# Two binder helices on an aromatic, acid-edged chitin-binding domain

## The site and the starting binder

What is the target? It is a chitin-binding type-1 domain-containing protein from Xylariales, an order of fungi. Domains of this type recognise chitin, a polymer of N-acetylglucosamine.

Target sequence: MQFLTSKLAIIFLATAAWTATTPDGTCGNEKAGDNKAFTCTRELPCCSSYGYCGASDAYCLSSTGCQSAFSFSENNITSTACYAPRNGTVSPDGTCGRARAGVHGYKCPSTPDMECCSVAGWCGNTADHCAASNGCQASFGKCI

Which binder is the starting point? It is an 89-residue minibinder.

Starting design: MEKEFLSFVKVFEKYKKEFVKKYKATKSKKLKIHVTNDFMHQLHRLNDSIKHHFKGANLSPELKKKIESLEKFIEKFIKQLEKLVKKLN

Predicted complex (target, then binder):
């Protein structure tokens, strides 16, 4: 009983504190956040899984681990800055296909160095990525 | 697998080149910090991509050593960038 009430009191005090807006572009507790629990700004609203604030898909896609709790929010309500992948979402991490991206999947960028989706679900430009005979995924990139 | 390892090296060099260009193009301390944070973010993602790509692969001892060296080199580079951000603050 007493150890449960002590833990609850500590938790309540911690949860009652306002999180500070990031002074340096780091956020959350993980990785670069380093247990500082900073929240992102309106300009760079999404807290990535690596603890950096940004505005692109690399930060904001929920499938990459965007952290709503440390993303920008109006009036201390739950942040809506993080978003799900949509049809045609370009890979934020060099993976392609559905394995890490949900039902719509990631497409490879249209750049010559990354445009082919291998059978293993990686973007690249080698014959192992691009050749149809090697299992290139035409739904998620170019194939030869 | 050697070709895919070399592709990761090319991605690192591309990110570094883009960073240098963006860093030199901005005058503001705040924007330099953001550009550097963004590059460190890319490098963390690159190291995770390397880890995931080669996880469970049947690698020669020599290629395994090269992959580990690249990951370590990227980690060292991130540490240097952290020092740069500290100087900018």

What chemical problem does the site pose? Aromatic side chains, the target's Tyr50, Tyr52, Tyr59 and Trp122, sit among polar groups such as Ser48 and acids such as Asp93, Asp113 and Asp128. A binder has to cover the rings without stranding the polar groups or crowding the acids with negative charge. The starting design does most of this with helix 2, from His34 to His53, while helix 1 runs past the target's Asp113 and Asn125.

How is each replacement judged? Each step is compared with the current lead, the best design so far. All structures and binding outcomes here are calculated; no experiment has tested them.

## Helix 2 against Tyr50 and Trp122

Step 1: What if helix 1 takes Glu4Gln while helix 2 takes Asp48Ile and Ser49Val?

Prediction: Predicted binding is weaker, so the starting design remains the current lead. Asp48 hydrogen-bonds to the target's Tyr50; Ile48 still touches that ring but has no polar group to bond with it, a likely part of the loss. Residue 49 moves from Trp122 to Asp93, and Gln4 makes only a slight contact near Asp113. The three effects cannot be separated.

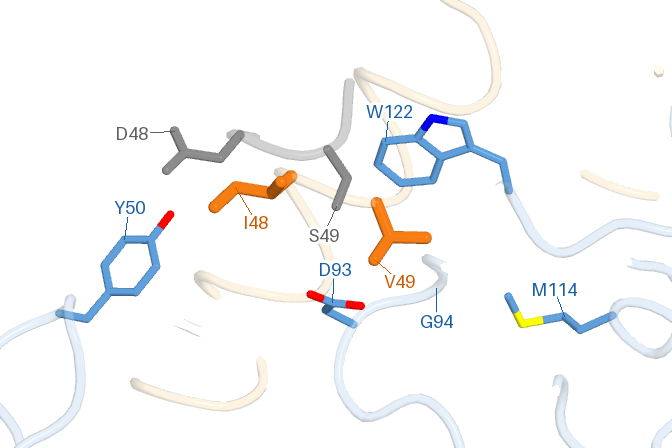
Close-up of Ser49Val and Asp48Ile, with old side chains gray, new ones orange, and the target's Tyr50, Asp93, Gly94, Met114 and Trp122 blue. Each close-up shows one of several predicted models, with close polar atoms joined by dashes; only those that persist from model to model count as bonds in the text.

Step 2: What do Lys14Arg in helix 1 and His41Lys in mid-helix 2 do together?

Prediction: Predicted affinity is far lower, and the pair is dropped. In the current lead, His41 hydrogen-bonds to the target's Ser48 and lies among Tyr50, Tyr52, Ala58 and Tyr59, while Lys14 only grazes Asp113. The model of the new pair is too uncertain to read contacts from, so the cause stays open.

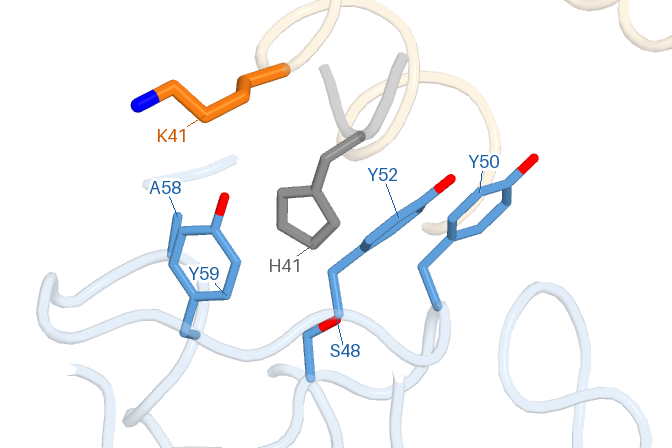
Close-up of His41Lys with the target's Ser48, Tyr50, Tyr52, Ala58 and Tyr59.

Step 3: How does His53Tyr, near the end of helix 2, change the contact with the target's Trp122?

Prediction: Predicted binding is stronger, and Tyr53 joins the current lead. His53 both hydrogen-bonds to Trp122 and lies against it; Tyr53 gives up the bond and keeps the ring contact. The inference is that a larger aromatic ring suits Trp122 well enough to outweigh the lost bond.

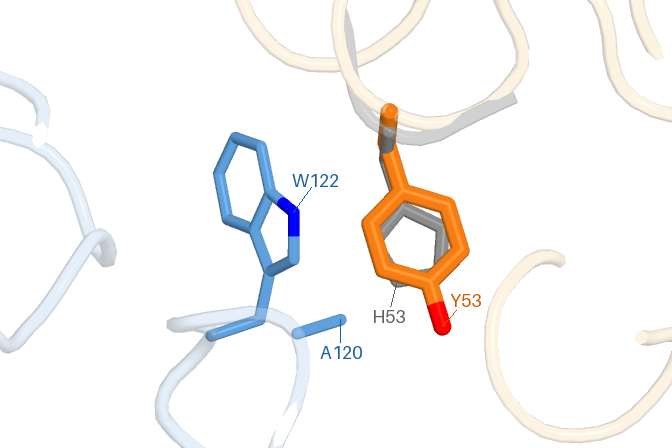
Close-up of His53Tyr with the target's Ala120 and Trp122.

Step 4: What follows from Arg45His and Ser49Val, one helical turn apart on helix 2?

Prediction: With these two, predicted affinity decreases, and the current lead is unchanged. Arg45 touches the target's Tyr50 and hydrogen-bonds to the backbone of Pro92. His45 also touches Tyr50, adds Asp93, and bonds to the backbone of Asp93 instead. Val49 stays against Trp122, as Ser49 does. Contacts this similar do not explain the loss.

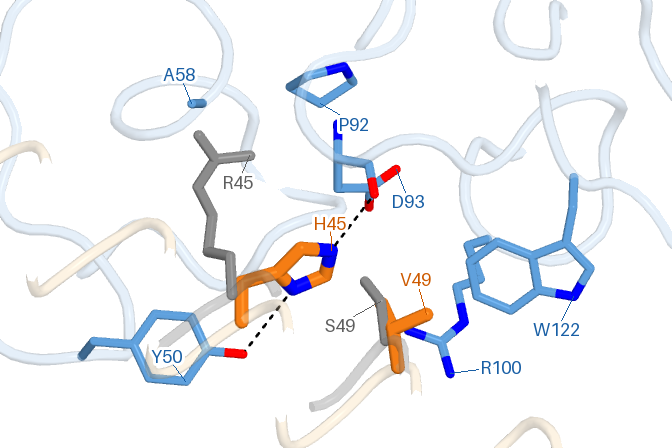
Close-up of Arg45His and Ser49Val with the target's Tyr50, Ala58, Pro92, Asp93, Arg100 and Trp122.

Step 5: Does the hydroxyl of Tyr53 matter? Tyr53Phe removes it and leaves the ring.

Prediction: Predicted binding is about the same, and the current lead keeps Tyr53. Phe53 rests against the target's Trp122 just as Tyr53 does, which suggests that the ring matters more here than the hydroxyl. Elsewhere, the binder's Glu4 no longer sits close to the like-charged Asp128 of the target.

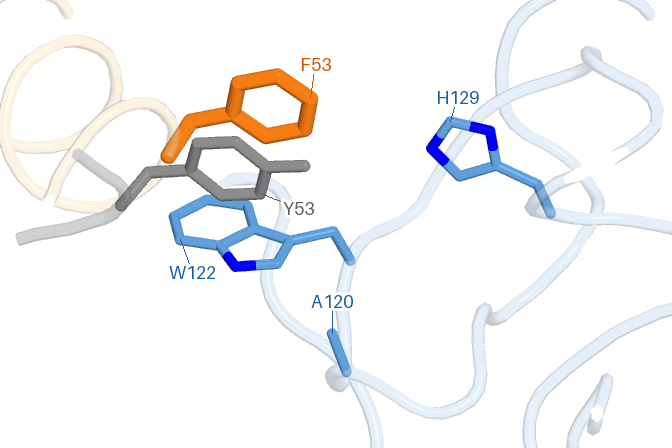
Close-up of Tyr53Phe with the target's Ala120, Trp122 and His129.

Step 6: What do the neighbouring replacements His44Tyr and Arg45Met do on helix 2?

Prediction: Predicted affinity increases, and both replacements are carried forward. His44 meets only the target's Tyr50, whereas Tyr44 reaches Tyr52 as well. Met45 loses Arg45's hydrogen bond to the backbone of Pro92 but touches Tyr50, Ala58, Pro92 and Asp93. Less polar side chains probably suit this largely nonpolar patch, though the step does not show which one helps.

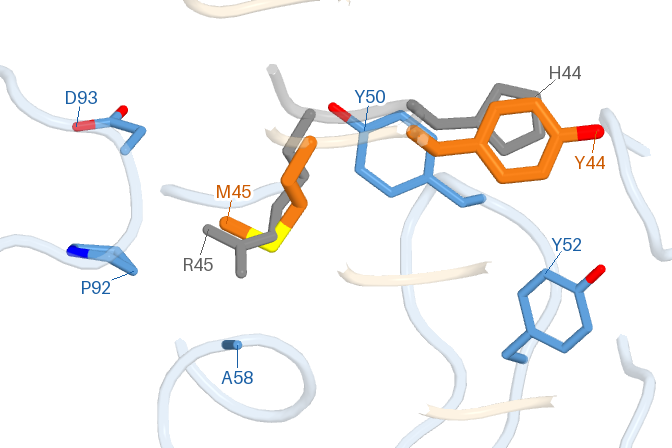
Close-up of Arg45Met and His44Tyr with the target's Tyr50, Tyr52, Ala58, Pro92 and Asp93.

## Helix 1 beside Asp113, and the middle of helix 2

Step 7: What does the single replacement Ser7Asn do on helix 1?

Prediction: Predicted binding is far weaker, and Ser7 stays. Ser7 has no lasting contact with the target in the current lead, and Asn7 only brushes Asp113. The whole modelled pose shifts, however, and these small local contacts do not account for so large a drop.

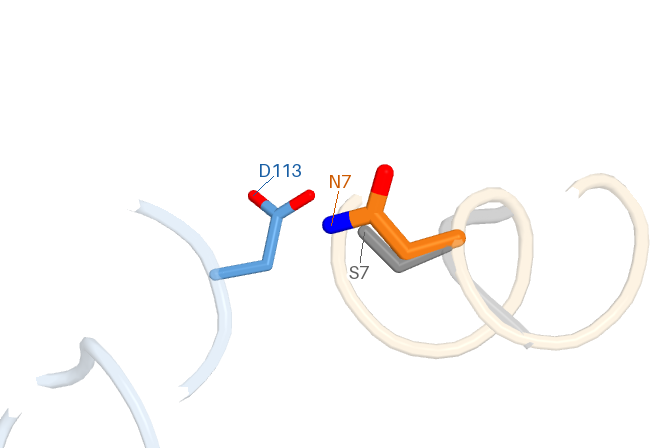
Close-up of Ser7Asn with the target's Asp113, the old binder laid onto the new pose.

Step 8: What if Ser7Asn is combined with His41Glu on helix 2?

Prediction: This pair too has far lower predicted affinity, and the current lead stands. Glu41 keeps the hydrogen bond to the target's Ser48 and the contacts with Tyr50 and Tyr59, but loses those with Tyr52 and Ala58. Asn7 lightly touches Asp113 and Asn125. Since Ser7Asn alone already brings a large loss in this same lead, the result says little about Glu41.

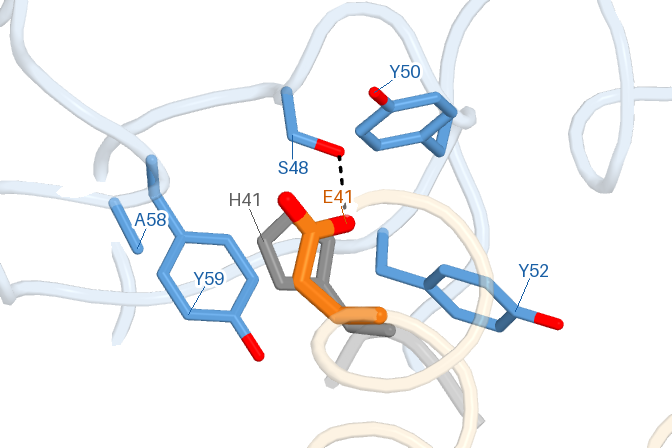
Close-up of His41Glu with the target's Ser48, Tyr50, Tyr52, Ala58 and Tyr59.

Step 9: How do Lys3Leu and Lys14Arg, both on helix 1, fare with Met40Ala on helix 2?

Prediction: Predicted binding is stronger, and all three enter the current lead. Yet the contacts hardly change: residue 3 loses a faint touch on the target's Thr126, Arg14 gains a faint one on Asp113, and Ala40 still meets Tyr52 as Met40 does. They do not explain the gain or show which replacement brings it.

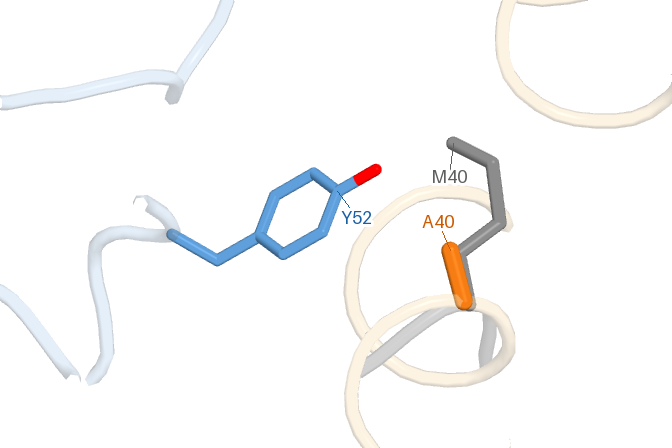
Close-up of Met40Ala with the target's Tyr52.

Step 10: Can a purely hydrophobic ring replace the imidazole at position 41, through His41Phe?

Prediction: Predicted affinity is lower, and His41 is retained. Phe41 touches the same five target residues, Ser48, Tyr50, Tyr52, Ala58 and Tyr59, but lacks a polar side-chain group and loses the hydrogen bond to Ser48. That loss is a plausible reason. Nearby, Tyr44 also leaves Lys31, and Met45 leaves Pro92 and Asp93.

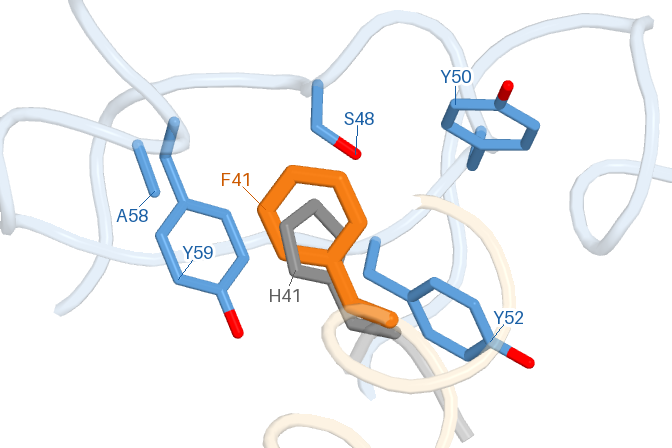
Close-up of His41Phe with the target's Ser48, Tyr50, Tyr52, Ala58 and Tyr59.

Step 11: Do larger aromatics help on helix 2, with Asn37Tyr and Tyr44Trp made together?

Prediction: Predicted binding is far weaker, and neither is kept. On paper the contacts improve: Tyr37 keeps Asn37's hydrogen bond to the backbone of the target's Asp24 and its contact with Tyr52, and adds Gly25 and Thr26. Trp44 keeps Lys31, Tyr50 and Tyr52. The contacts therefore do not explain the drop, and the two replacements cannot be told apart.

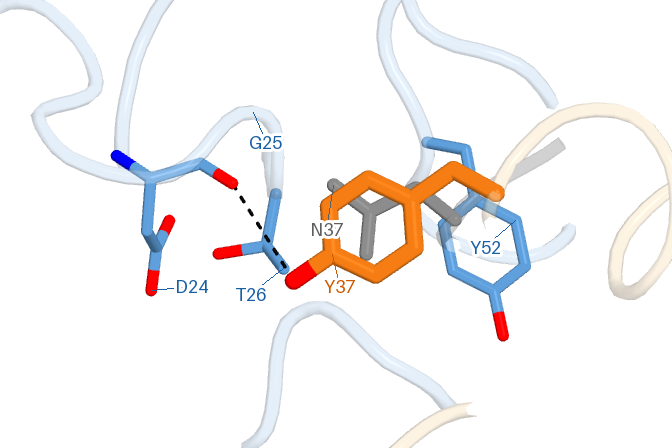
Close-up of Asn37Tyr with the target's Asp24, Gly25, Thr26 and Tyr52.

Step 12: Does helix 1 need the charge at position 14? Arg14Phe takes it away.

Prediction: Predicted affinity is essentially unchanged, and Arg14 remains. In this lead, Arg14 only skims the target's Asp113, and Phe14 has no lasting contact at all. There is probably little interaction here to lose.

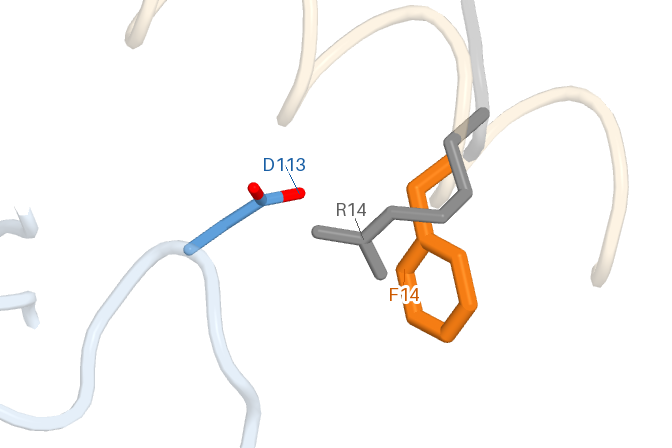
Close-up of Arg14Phe with the target's Asp113.

## Both helices, from Ser48 to the Asp113 edge

Step 13: What happens when His41Glu is paired with Ser49Met, both on helix 2?

Prediction: Predicted binding is stronger, and the pair defines the new current lead. Glu41 keeps the hydrogen bond to the target's Ser48 while touching fewer neighbours. Met49 gives up Trp122 and a hydrogen bond to the backbone of Asp93, and instead lies against Asp93, Gly94 and Met114. Its longer, nonpolar side chain may help, but the pair shares the credit. On helix 1, Glu4 now touches Thr126, Val11 Asp113, and Arg14 Thr111.

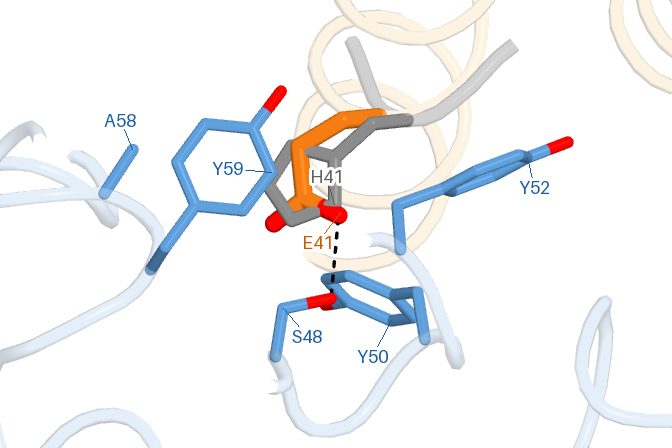
Close-up of His41Glu with the target's Ser48, Tyr50, Tyr52, Ala58 and Tyr59.

Step 14: How does Ser7Asn behave in this new lead?

Prediction: Predicted affinity stays about level, and Ser7 is kept. Ser7 now hydrogen-bonds to the target's Asn125. Asn7 keeps that bond, adds one to the backbone of Asp113, and touches Asp113 too. The extra contacts bring no predicted gain, and the effect of this replacement clearly depends on the design around it.

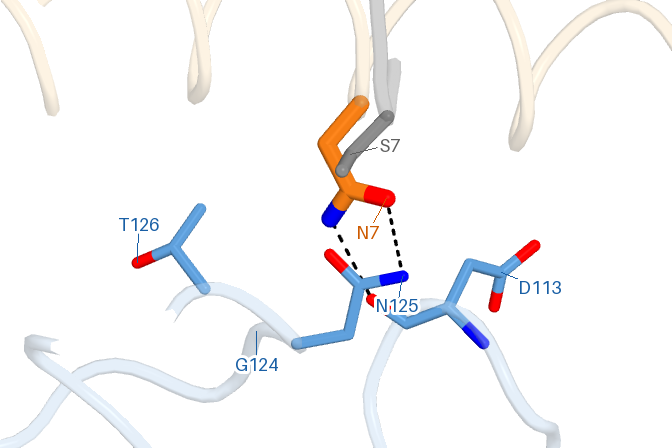
Close-up of Ser7Asn with the target's Asp113, Gly124, Asn125 and Thr126.

Step 15: Does one more carbon help on helix 1, through Val11Ile?

Prediction: Predicted binding barely moves, and Val11 stays. Both side chains lie against the target's Asp113 and Met114. They are similar in size and equally nonpolar, which fits the flat result.

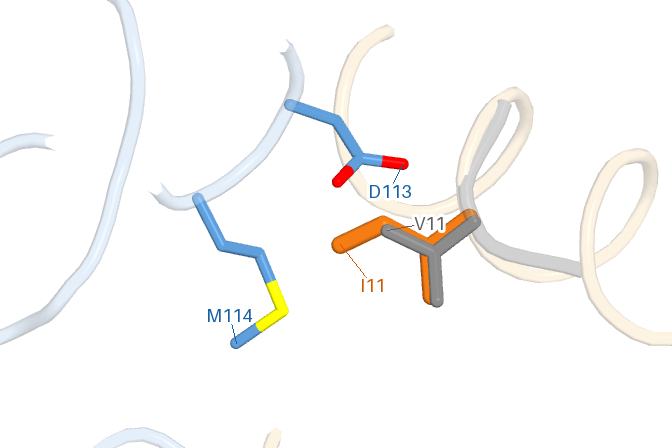
Close-up of Val11Ile with the target's Asp113 and Met114.

Step 16: What if two aromatic positions on helix 2 become more polar, with Tyr44His and Tyr53Lys?

Prediction: Predicted affinity decreases, and both tyrosines remain. His44 still touches the target's Tyr50 and Tyr52 but loses Lys31. Lys53 has no lasting contact, where Tyr53 lies against Trp122. Losing an aromatic partner for Trp122 is a likely contributor, though the step does not isolate it. Glu4 also loses Thr126.

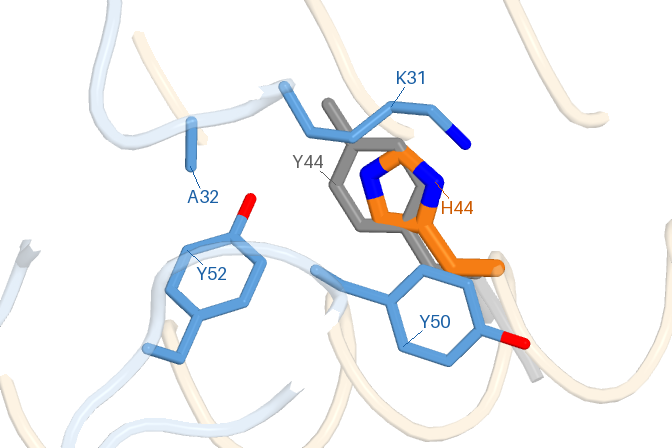
Close-up of Tyr44His with the target's Lys31, Ala32, Tyr50 and Tyr52.

Step 17: Can position 45 on helix 2 carry an acid, as in Met45Glu?

Prediction: Predicted binding is far weaker, and Met45 stays. Met45 touches the target's Tyr50, Pro92 and Asp93; Glu45 keeps only Tyr50. A negative charge is probably unwelcome close to Asp93.

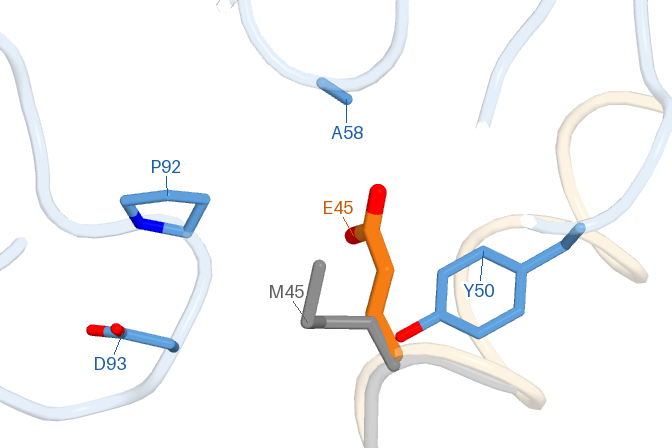
Close-up of Met45Glu with the target's Tyr50, Ala58, Pro92 and Asp93.

Step 18: What do Arg14Met on helix 1 and Asp48Phe on helix 2 do together?

Prediction: Predicted affinity is far lower, and the current lead holds. Arg14 here forms a salt bridge with the target's Asp113 and touches Thr111; the uncharged Met14 has no lasting contact. Phe48 loses Asp48's hydrogen bond to Tyr50 and only grazes that ring. Either loss could contribute, as could Glu4 leaving Thr126.

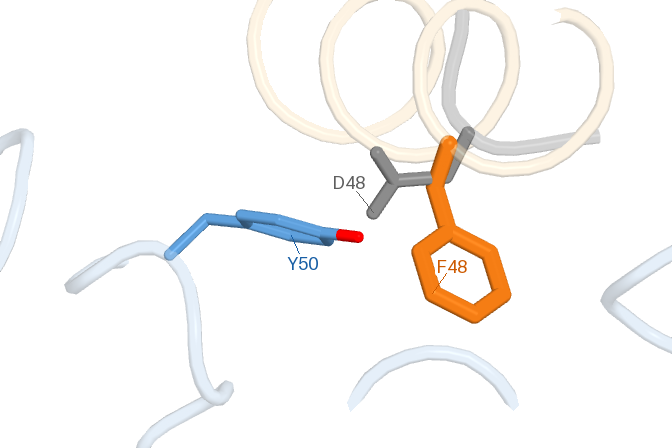
Close-up of Asp48Phe with the target's Tyr50.

## The complete design

Which design is best overall? It is the lead from step 13, which carries Lys3Leu, Lys14Arg, Met40Ala, His41Glu, His44Tyr, Arg45Met, Ser49Met and His53Tyr. Its predicted binding is far stronger than that of the starting design, and its modelled interface is confident. Whether it binds in reality is unknown.

Final design: MELEFLSFVKVFERYKKEFVKKYKATKSKKLKIHVTNDFAEQLYMLNDMIKHYFKGANLSPELKKKIESLEKFIEKFIKQLEKLVKKLN

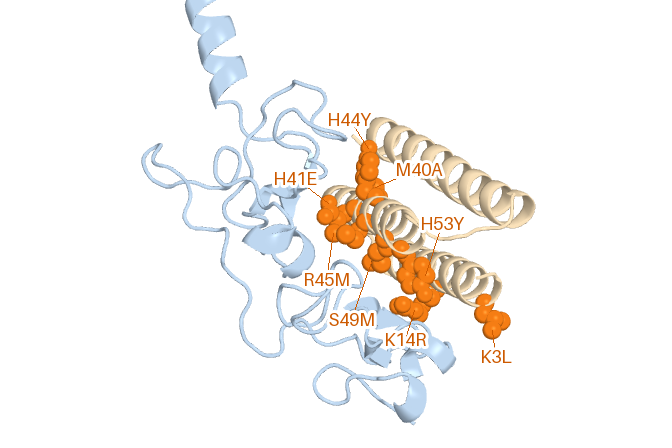
The whole final complex, with the target pale blue, the binder pale orange, and the side chains that differ from the start shown as orange spheres.

## What this target wants from a binder

Which positions carry the interface? Mostly those on helix 2. The clearest preference is at 53, where the predictions favor an aromatic ring against the target's Trp122: Tyr improves on His, Phe matches Tyr, and Lys appears only in a weaker pair. At 45 they favor Met beside Tyr50, Pro92 and Asp93, and they speak strongly against Glu.

Where is polarity needed? At 41, the side chain should be able to hydrogen-bond to Ser48. Phe, which cannot, is predicted to be weaker, while Glu belongs to a stronger pair; Lys comes only in a poor pair with no reliable model. At 48, Asp bonds to Tyr50, and both hydrophobic substitutes, Ile and Phe, appear in weaker combinations.

What remains less certain? Tyr at 44 and Met at 49 arrive in favorable pairs, while His or Trp at 44 and Val at 49 appear only in unfavorable ones, so their own shares are unknown. Asn37 is best left alone until Tyr is tested there by itself.

And helix 1? It seems more forgiving, but it depends on context. Val and Ile are equivalent at 11. Asn at 7 is very costly in one lead and neutral in a later one. Arg at 14 can be replaced by Phe when it merely skims Asp113, but once it forms a salt bridge there, keeping it is the cautious choice. Above all, the predictions advise against adding acid beside Asp93, removing the ring at Trp122, or counting contacts as if each one guaranteed a gain.